The target is an HTH marR-type domain-containing protein from bacteria.

Target sequence: MENHSITMYLSTIERDYNYYINKKLKQYNLGKHDIRVLKVINANKGLSQNYICTILKEDKITVNKSVKNLILQGYVEKIKDCEDKRITRLYITEEGRVNRKKILNILKEVNDIFFRGFSEENKEKILELLREMSENIHKEVVRLKDEK

Starting minibinder sequence: REFNVFDPEYADRLTDDDLREFYAQQRDEYGLGEPTPEVAERFVARAKSKSPEERQDLLIRMMIHV

Here is the predicted structure of the unmutated complex.
């Protein structure tokens, strides 16, 4: 069996996870970005689209694509603010809430797959080790960005 | 419970108990099981060690990850 670099395993896991999750999400006509936007809207009733851009640090075109698709699928509704008609506010629908819960179950299923055969001790250990690895490389990224 | 971590003032006012509850809720949503007190305290310590902006970013990323 291979005992190659950490980065080979990280890239392979991410590729296979992305394939799996996108396949599972196809039935909802949503991509991963659409779900991230749906989670933001679920947590903050009546958000403007501009506020979502600020939160996600993304441009209006990228956010608008997901908002339009979420509305098309019936998961989000857009209502003009009664005080300022220039503001539109986004609300999750009941269908959106129901399907969000189904999508969260898919994320739980993925974690069950990842930890198949793991003890609870090893599950906690790998989570902590991955966190530590993430912090180590992030510190170096920050240092490189501060150079010059 | 609903955590409006996207509001900077709200996120900055979260107590240690709020952070424990947030962490447990996020683990439950992803099927990771209830944290032990030791694991929960490590999260709280990590969150409190960050600047307010970095802490908010961490909480947001945990909530919206797909």

All structures and outcomes here were computed, so the verdicts reflect predicted interfaces rather than measured affinities.

## Round 1: F6V

The predicted affinity conferred by F6V exceeded that of the starting design. In a binder loop, Phe6 had rested against the target's Val40, Ala43, Asn44 and Ile55. Valine kept Asn44, Ile55 and the backbone hydrogen bond to the target's Tyr51, while binder Ile60 settled against Ile55. A smaller hydrophobic group may have let the surrounding residues sit closer. This variant became the incumbent.

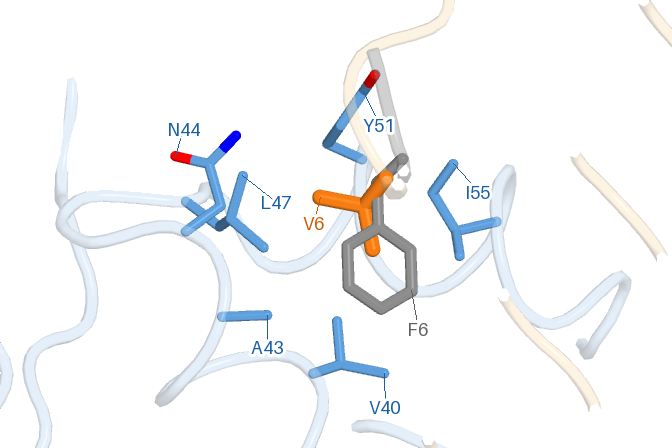
F6V near the target's Asn44, Tyr51 and Ile55, with the old side chain gray, the new one orange and target residues blue. These views use one predicted model apiece and draw its polar contacts as dashes; the text counts only contacts that most of the models share.

## Round 2: V39A/R42L

Variant V39A/R42L had a predicted affinity similar to the incumbent's and was not kept. In the binder's third helix, position 39 only grazed the target's Glu124 before and after, while Leu42 gave up arginine's marginal contact with the target's Glu128. Neither swap appeared to have much to lose.

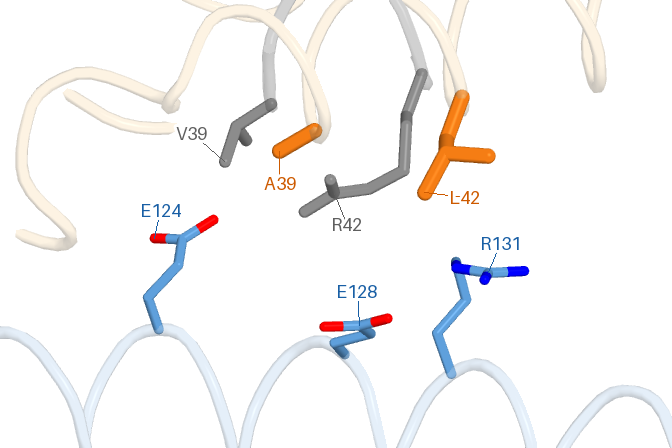
V39A/R42L near the target's Glu124, Glu128 and Arg131.

## Round 3: Y30L/V66I

Under Y30L/V66I, the modelled interface became neither stronger nor weaker, so the incumbent stayed. Leu30, in the binder's second helix, lost tyrosine's hydrogen bond to the target's Lys39 but still touched its Leu107. At the binder's C-terminus, the longer Ile66 added the target's Ile21, Arg36 and Leu107 while losing a backbone hydrogen bond to its Tyr17. Gains and losses may have cancelled.

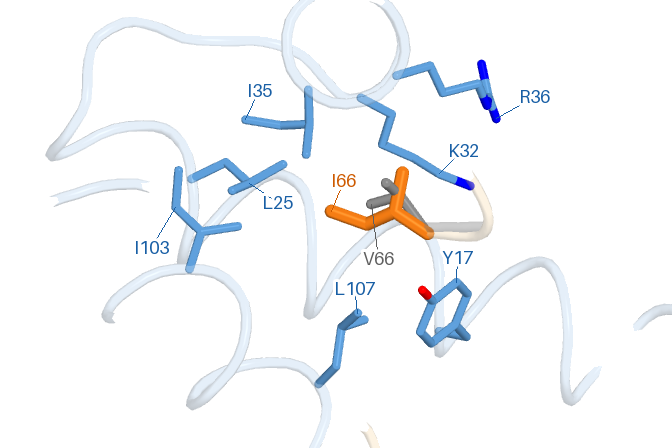
V66I among the target's Tyr17, Ile21, Lys32, Ile35, Arg36 and Leu107.

## Round 4: N4H

The predicted affinity conferred by N4H roughly equalled that of the incumbent, which remained. Binder loop residue Asn4 had lain against the target's Asn44 and hydrogen-bonded to it. Histidine bonded to the backbone of the target's Ala43 instead, apparently an even exchange of polar partners.

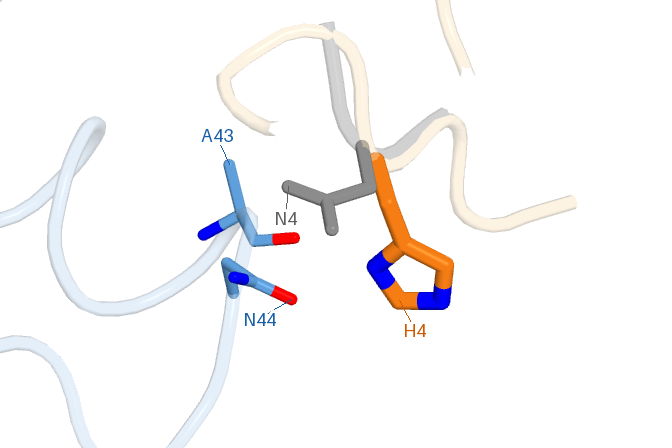
N4H beside the target's Ala43 and Asn44.

## Round 5: Y30F/R46L

Variant Y30F/R46L had lower predicted affinity than the incumbent and was dropped. Binder Phe30 touched the target's Leu107 and Asn111 but lost the hydrogen bonds to Lys39 and Asn111. Leu46, in the binder's third helix, left the target's Arg131 for its Glu135, removing a like-charge pairing but putting a nonpolar group beside an acid. Either swap could have been responsible.

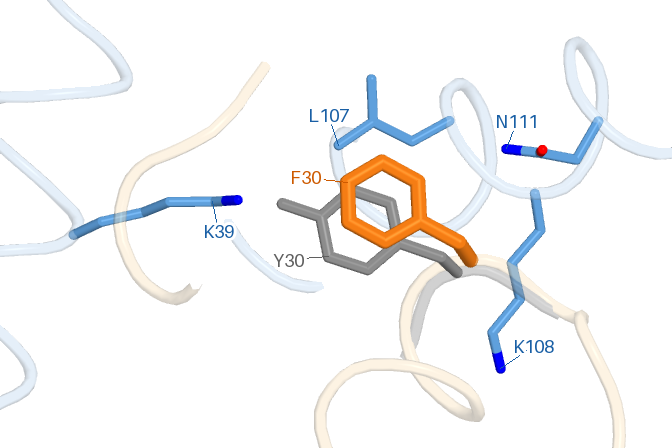
Y30F near the target's Lys39, Leu107 and Asn111.

## Round 6: I64Y

Under I64Y, the modelled interface became much weaker, and the swap was rejected. Ile64, in the binder's fourth helix, had leaned on the target's Arg36. Tyrosine reached the target's Lys39, Val40, Ala43 and Ile55 and hydrogen-bonded to its Asn44. However, binder Asn4 lost its hold on Asn44, and binder Glu29 lost its salt bridge to the target's Arg100. The ring probably won its contacts by disturbing established ones.

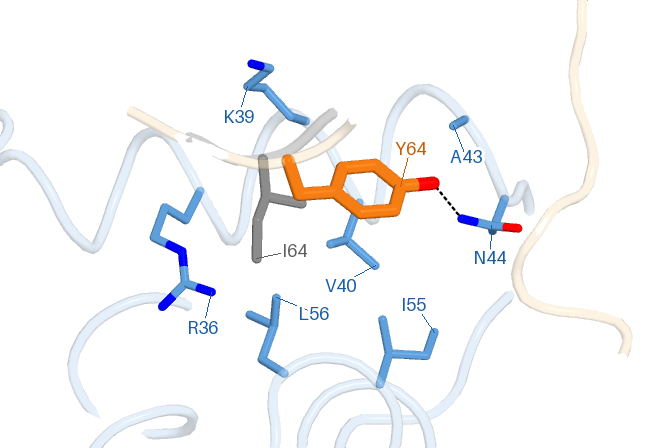
I64Y among the target's Arg36, Lys39, Val40, Ala43, Asn44 and Ile55.

## Round 7: L32V

The affinity expected from L32V about matched the incumbent's, and leucine was retained. Binder loop residue Leu32 had nestled against the target's Asn111 and Phe115. The shorter valine lost both but made a backbone hydrogen bond to the target's Lys123, which may have compensated.

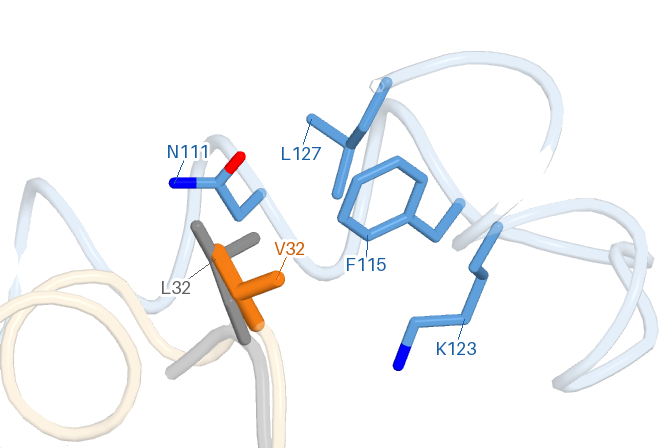
L32V near the target's Asn111, Phe115 and Lys123.

## Round 8: L32I/M63Y

Variant L32I/M63Y was similar to the incumbent in predicted affinity and did not replace it. Binder Ile32 made the same trade as valine. In the binder's fourth helix, Met63 had touched the target's Ala43 and bonded through its backbone to the target's Lys39. Tyrosine engaged both and added a hydrogen bond to the target's Asn42, without net benefit for the pair.

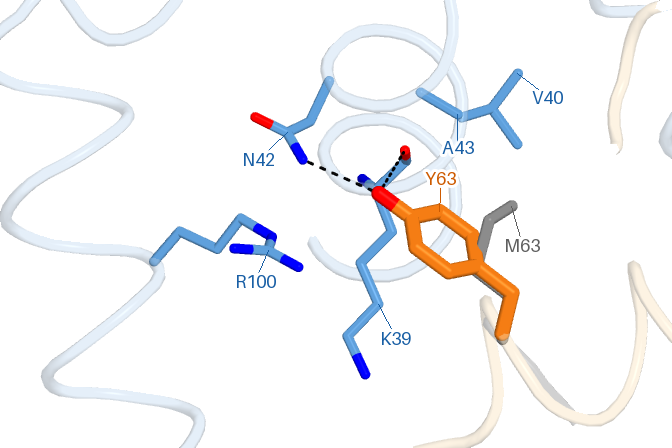
M63Y beside the target's Lys39, Asn42 and Ala43.

## Round 9: D57E/V66I

Under D57E/V66I, the modelled interface held about the same strength, leaving the incumbent in place. Glu57, in the binder's fourth helix, preserved aspartate's salt bridge to the target's Lys57, suggesting that either acid could reach. Binder Ile66 again gained the target's Ile21 and Leu107 while losing the bond to its Tyr17.

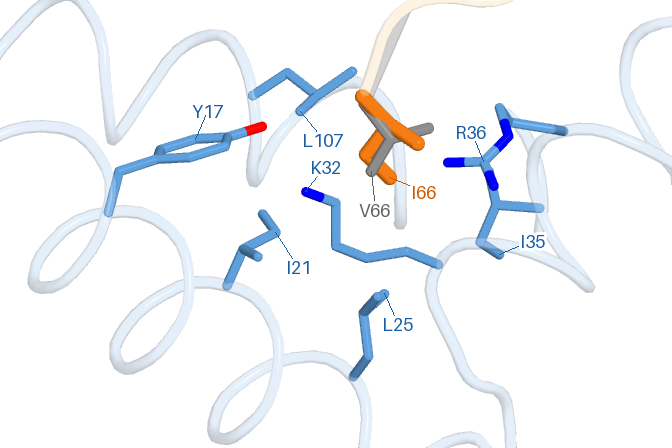
V66I among the target's Tyr17, Ile21, Lys32, Ile35 and Leu107.

## Round 10: P8K/Q56F

The predicted affinity conferred by P8K/Q56F exceeded the incumbent's, and both swaps were carried forward. Lys8, in the binder's first helix, merely brushed the target's Tyr51, as proline had. In the binder's fourth helix, Gln56 had lacked a consistent partner, whereas phenylalanine lightly met the target's Tyr51 and Ile55, and binder Ile60 eased away from Ile55. An aromatic ring plausibly suited that hydrophobic patch, but such faint contacts did not explain the gain or single out either swap.

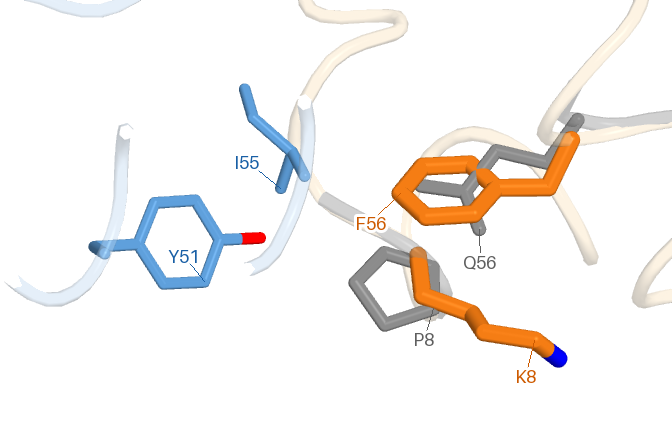
P8K/Q56F near the target's Tyr51 and Ile55.

## Round 11: V6G/V39Q

Variant V6G/V39Q had far lower predicted affinity than the new incumbent and was discarded. Binder Val6 had been contacting the target's Ala43, Asn44 and Ile55, with a backbone bond to its Tyr51. Glycine only skimmed Asn44 and Tyr51, while binder Gln39 gained a hydrogen bond to the target's Glu124. Removing the side chain at position 6, and perhaps loosening its loop, seemed the likelier cause, though it was not tested alone.

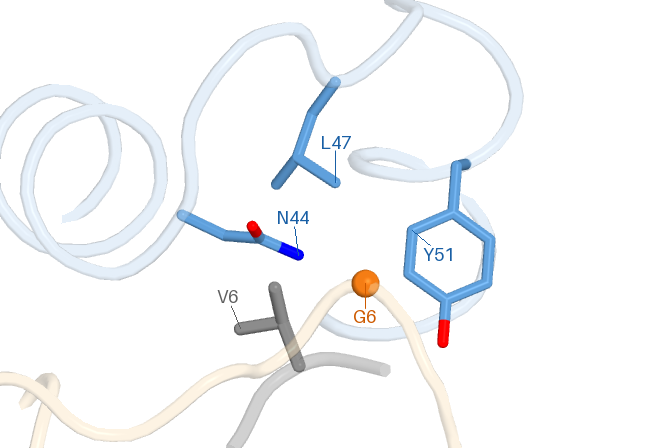
V6G near the target's Asn44, Leu47 and Tyr51, with the old binder laid onto the new pose.

## Round 12: Y30L/I60R

Under Y30L/I60R, the modelled interface became much weaker, and the incumbent stood. Binder Leu30 again lacked the bond to the target's Lys39. In the binder's fourth helix, Ile60 had only grazed the target's Ile55. Arginine bonded to that residue's backbone but brought positive charge against the target's Lys57. Because Y30L had been tolerated in another pairing, repulsion from Arg60 was the stronger suspect.

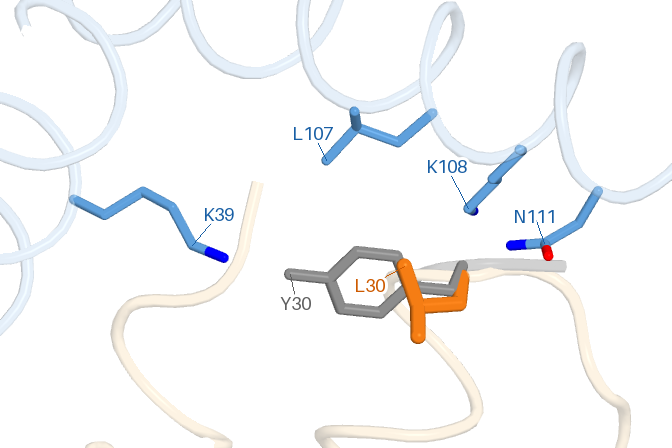
Y30L near the target's Lys39, Leu107 and Asn111.

## Round 13: E2Q

The predicted affinity conferred by E2Q was level with the incumbent's, so glutamate stayed. Near the binder's N-terminus, Glu2 had scarcely reached the target's Asn42, whereas neutral glutamine hydrogen-bonded to its backbone. Such a peripheral bond may have done little more than replace one to water.

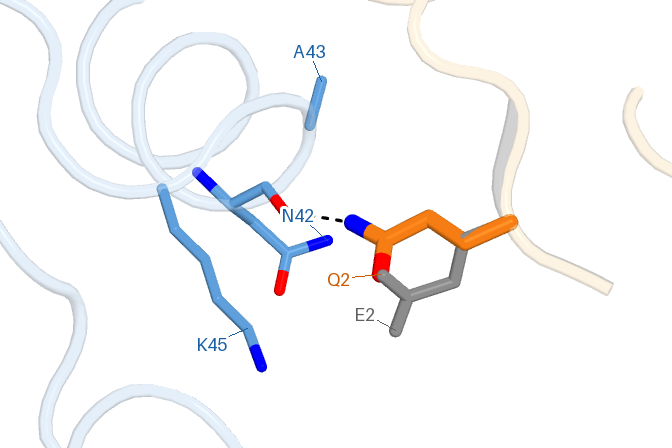
E2Q near the target's Asn42, Ala43 and Lys45.

## Round 14: M63F

Variant M63F had lower predicted affinity than the incumbent and was set aside. Binder Phe63 kept methionine's contacts and pressed against the target's Lys39. Binder Glu29 switched its salt bridge from the target's Arg100 to Lys39, and binder Asn4 lost its hydrogen bond to the target's Asn44. These shifts may have caused the decline. Bulk alone seemed insufficient, since tyrosine, which could also bond to the target's Asn42, had been tolerated alongside L32I.

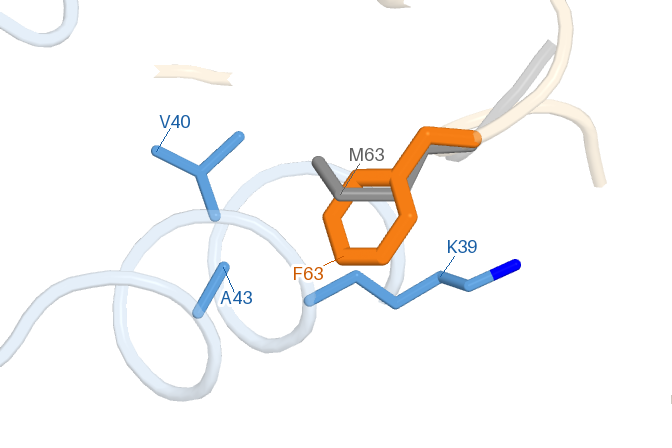
M63F beside the target's Lys39, Val40 and Ala43.

## Round 15: R46W

Under R46W, the modelled interface grew neither stronger nor weaker, and the swap was not adopted. Binder Arg46 had lain against the target's Arg131 despite their like charges. Tryptophan kept that contact without the charge and hydrogen-bonded to the target's Glu135. The contacts did not explain why this brought no gain.

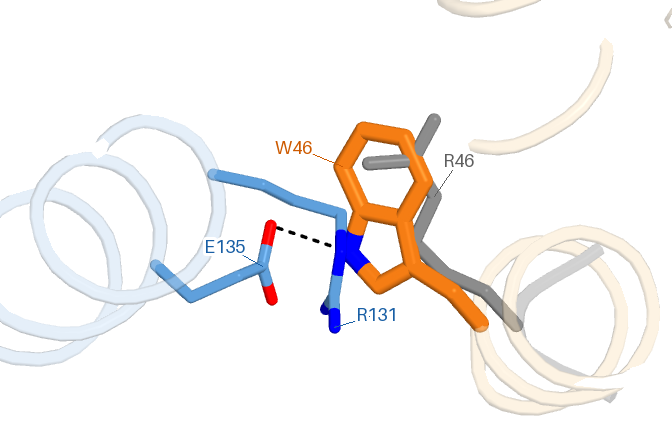
R46W beside the target's Arg131 and Glu135.

## Round 16: R42A/I64E

The predicted affinity conferred by R42A/I64E trailed the incumbent's, and neither swap was kept. Binder Ala42 lost the salt bridge that arginine by now made with the target's Glu128. Binder Glu64 replaced isoleucine's nonpolar contact with the target's Arg36 by a salt bridge, but also lay against the target's hydrophobic Leu56. The lost bridge, the cost of stripping water from the new acid, or both could have been responsible.

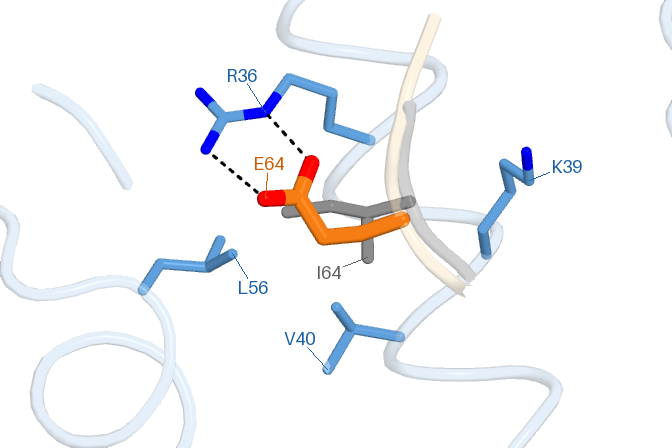
I64E among the target's Arg36, Lys39, Val40 and Leu56.

## What the predictions favor

The best design overall was F6V/P8K/Q56F, with a confidently modelled interface predicted to be stronger than the starting one.

Final sequence: REFNVVDKEYADRLTDDDLREFYAQQRDEYGLGEPTPEVAERFVARAKSKSPEERFDLLIRMMIHV

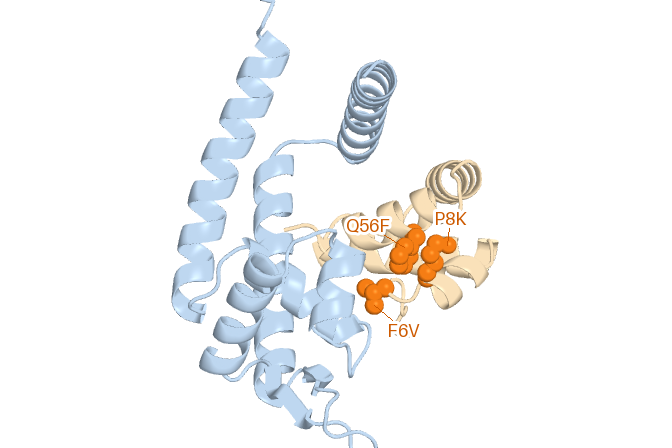
The final complex, with the target pale blue, the binder pale orange and side chains that differ from the start as orange spheres.

The predictions favored a compact hydrophobic residue at binder position 6, against the target's Ala43, Asn44 and Ile55, with Lys8 and Phe56 together near the target's Tyr51. At the binder's C-terminal end, they favored Met63 by the target's Ala43, Ile64 by its Arg36, and valine or isoleucine at 66 by its Lys32 and Ile35. Binder Tyr30 supplied both a hydroxyl for the target's Lys39 and a nonpolar surface for its Leu107, although leucine was tolerated once. Binder position 4 accepted either hydrogen-bonding residue tried, and 32 accepted leucine, valine or isoleucine.

Complementary charges completed the modelled interface: binder Arg27, Glu29, Arg42, Lys50 and Asp57 paired with the target's Glu124, Arg100, Glu128, Glu135 and Lys57, respectively, though none of these bridges was tested in isolation.

The predictions argued against tyrosine at binder position 64 and phenylalanine at 63. From paired swaps, and so less certainly, they disfavored glycine at 6, arginine at 60, glutamate at 64 and the combination Y30F/R46L. Above all, they suggested avoiding new contacts that displace established ones, such as binder Asn4 with the target's Asn44 and binder Glu29 with the target's Arg100.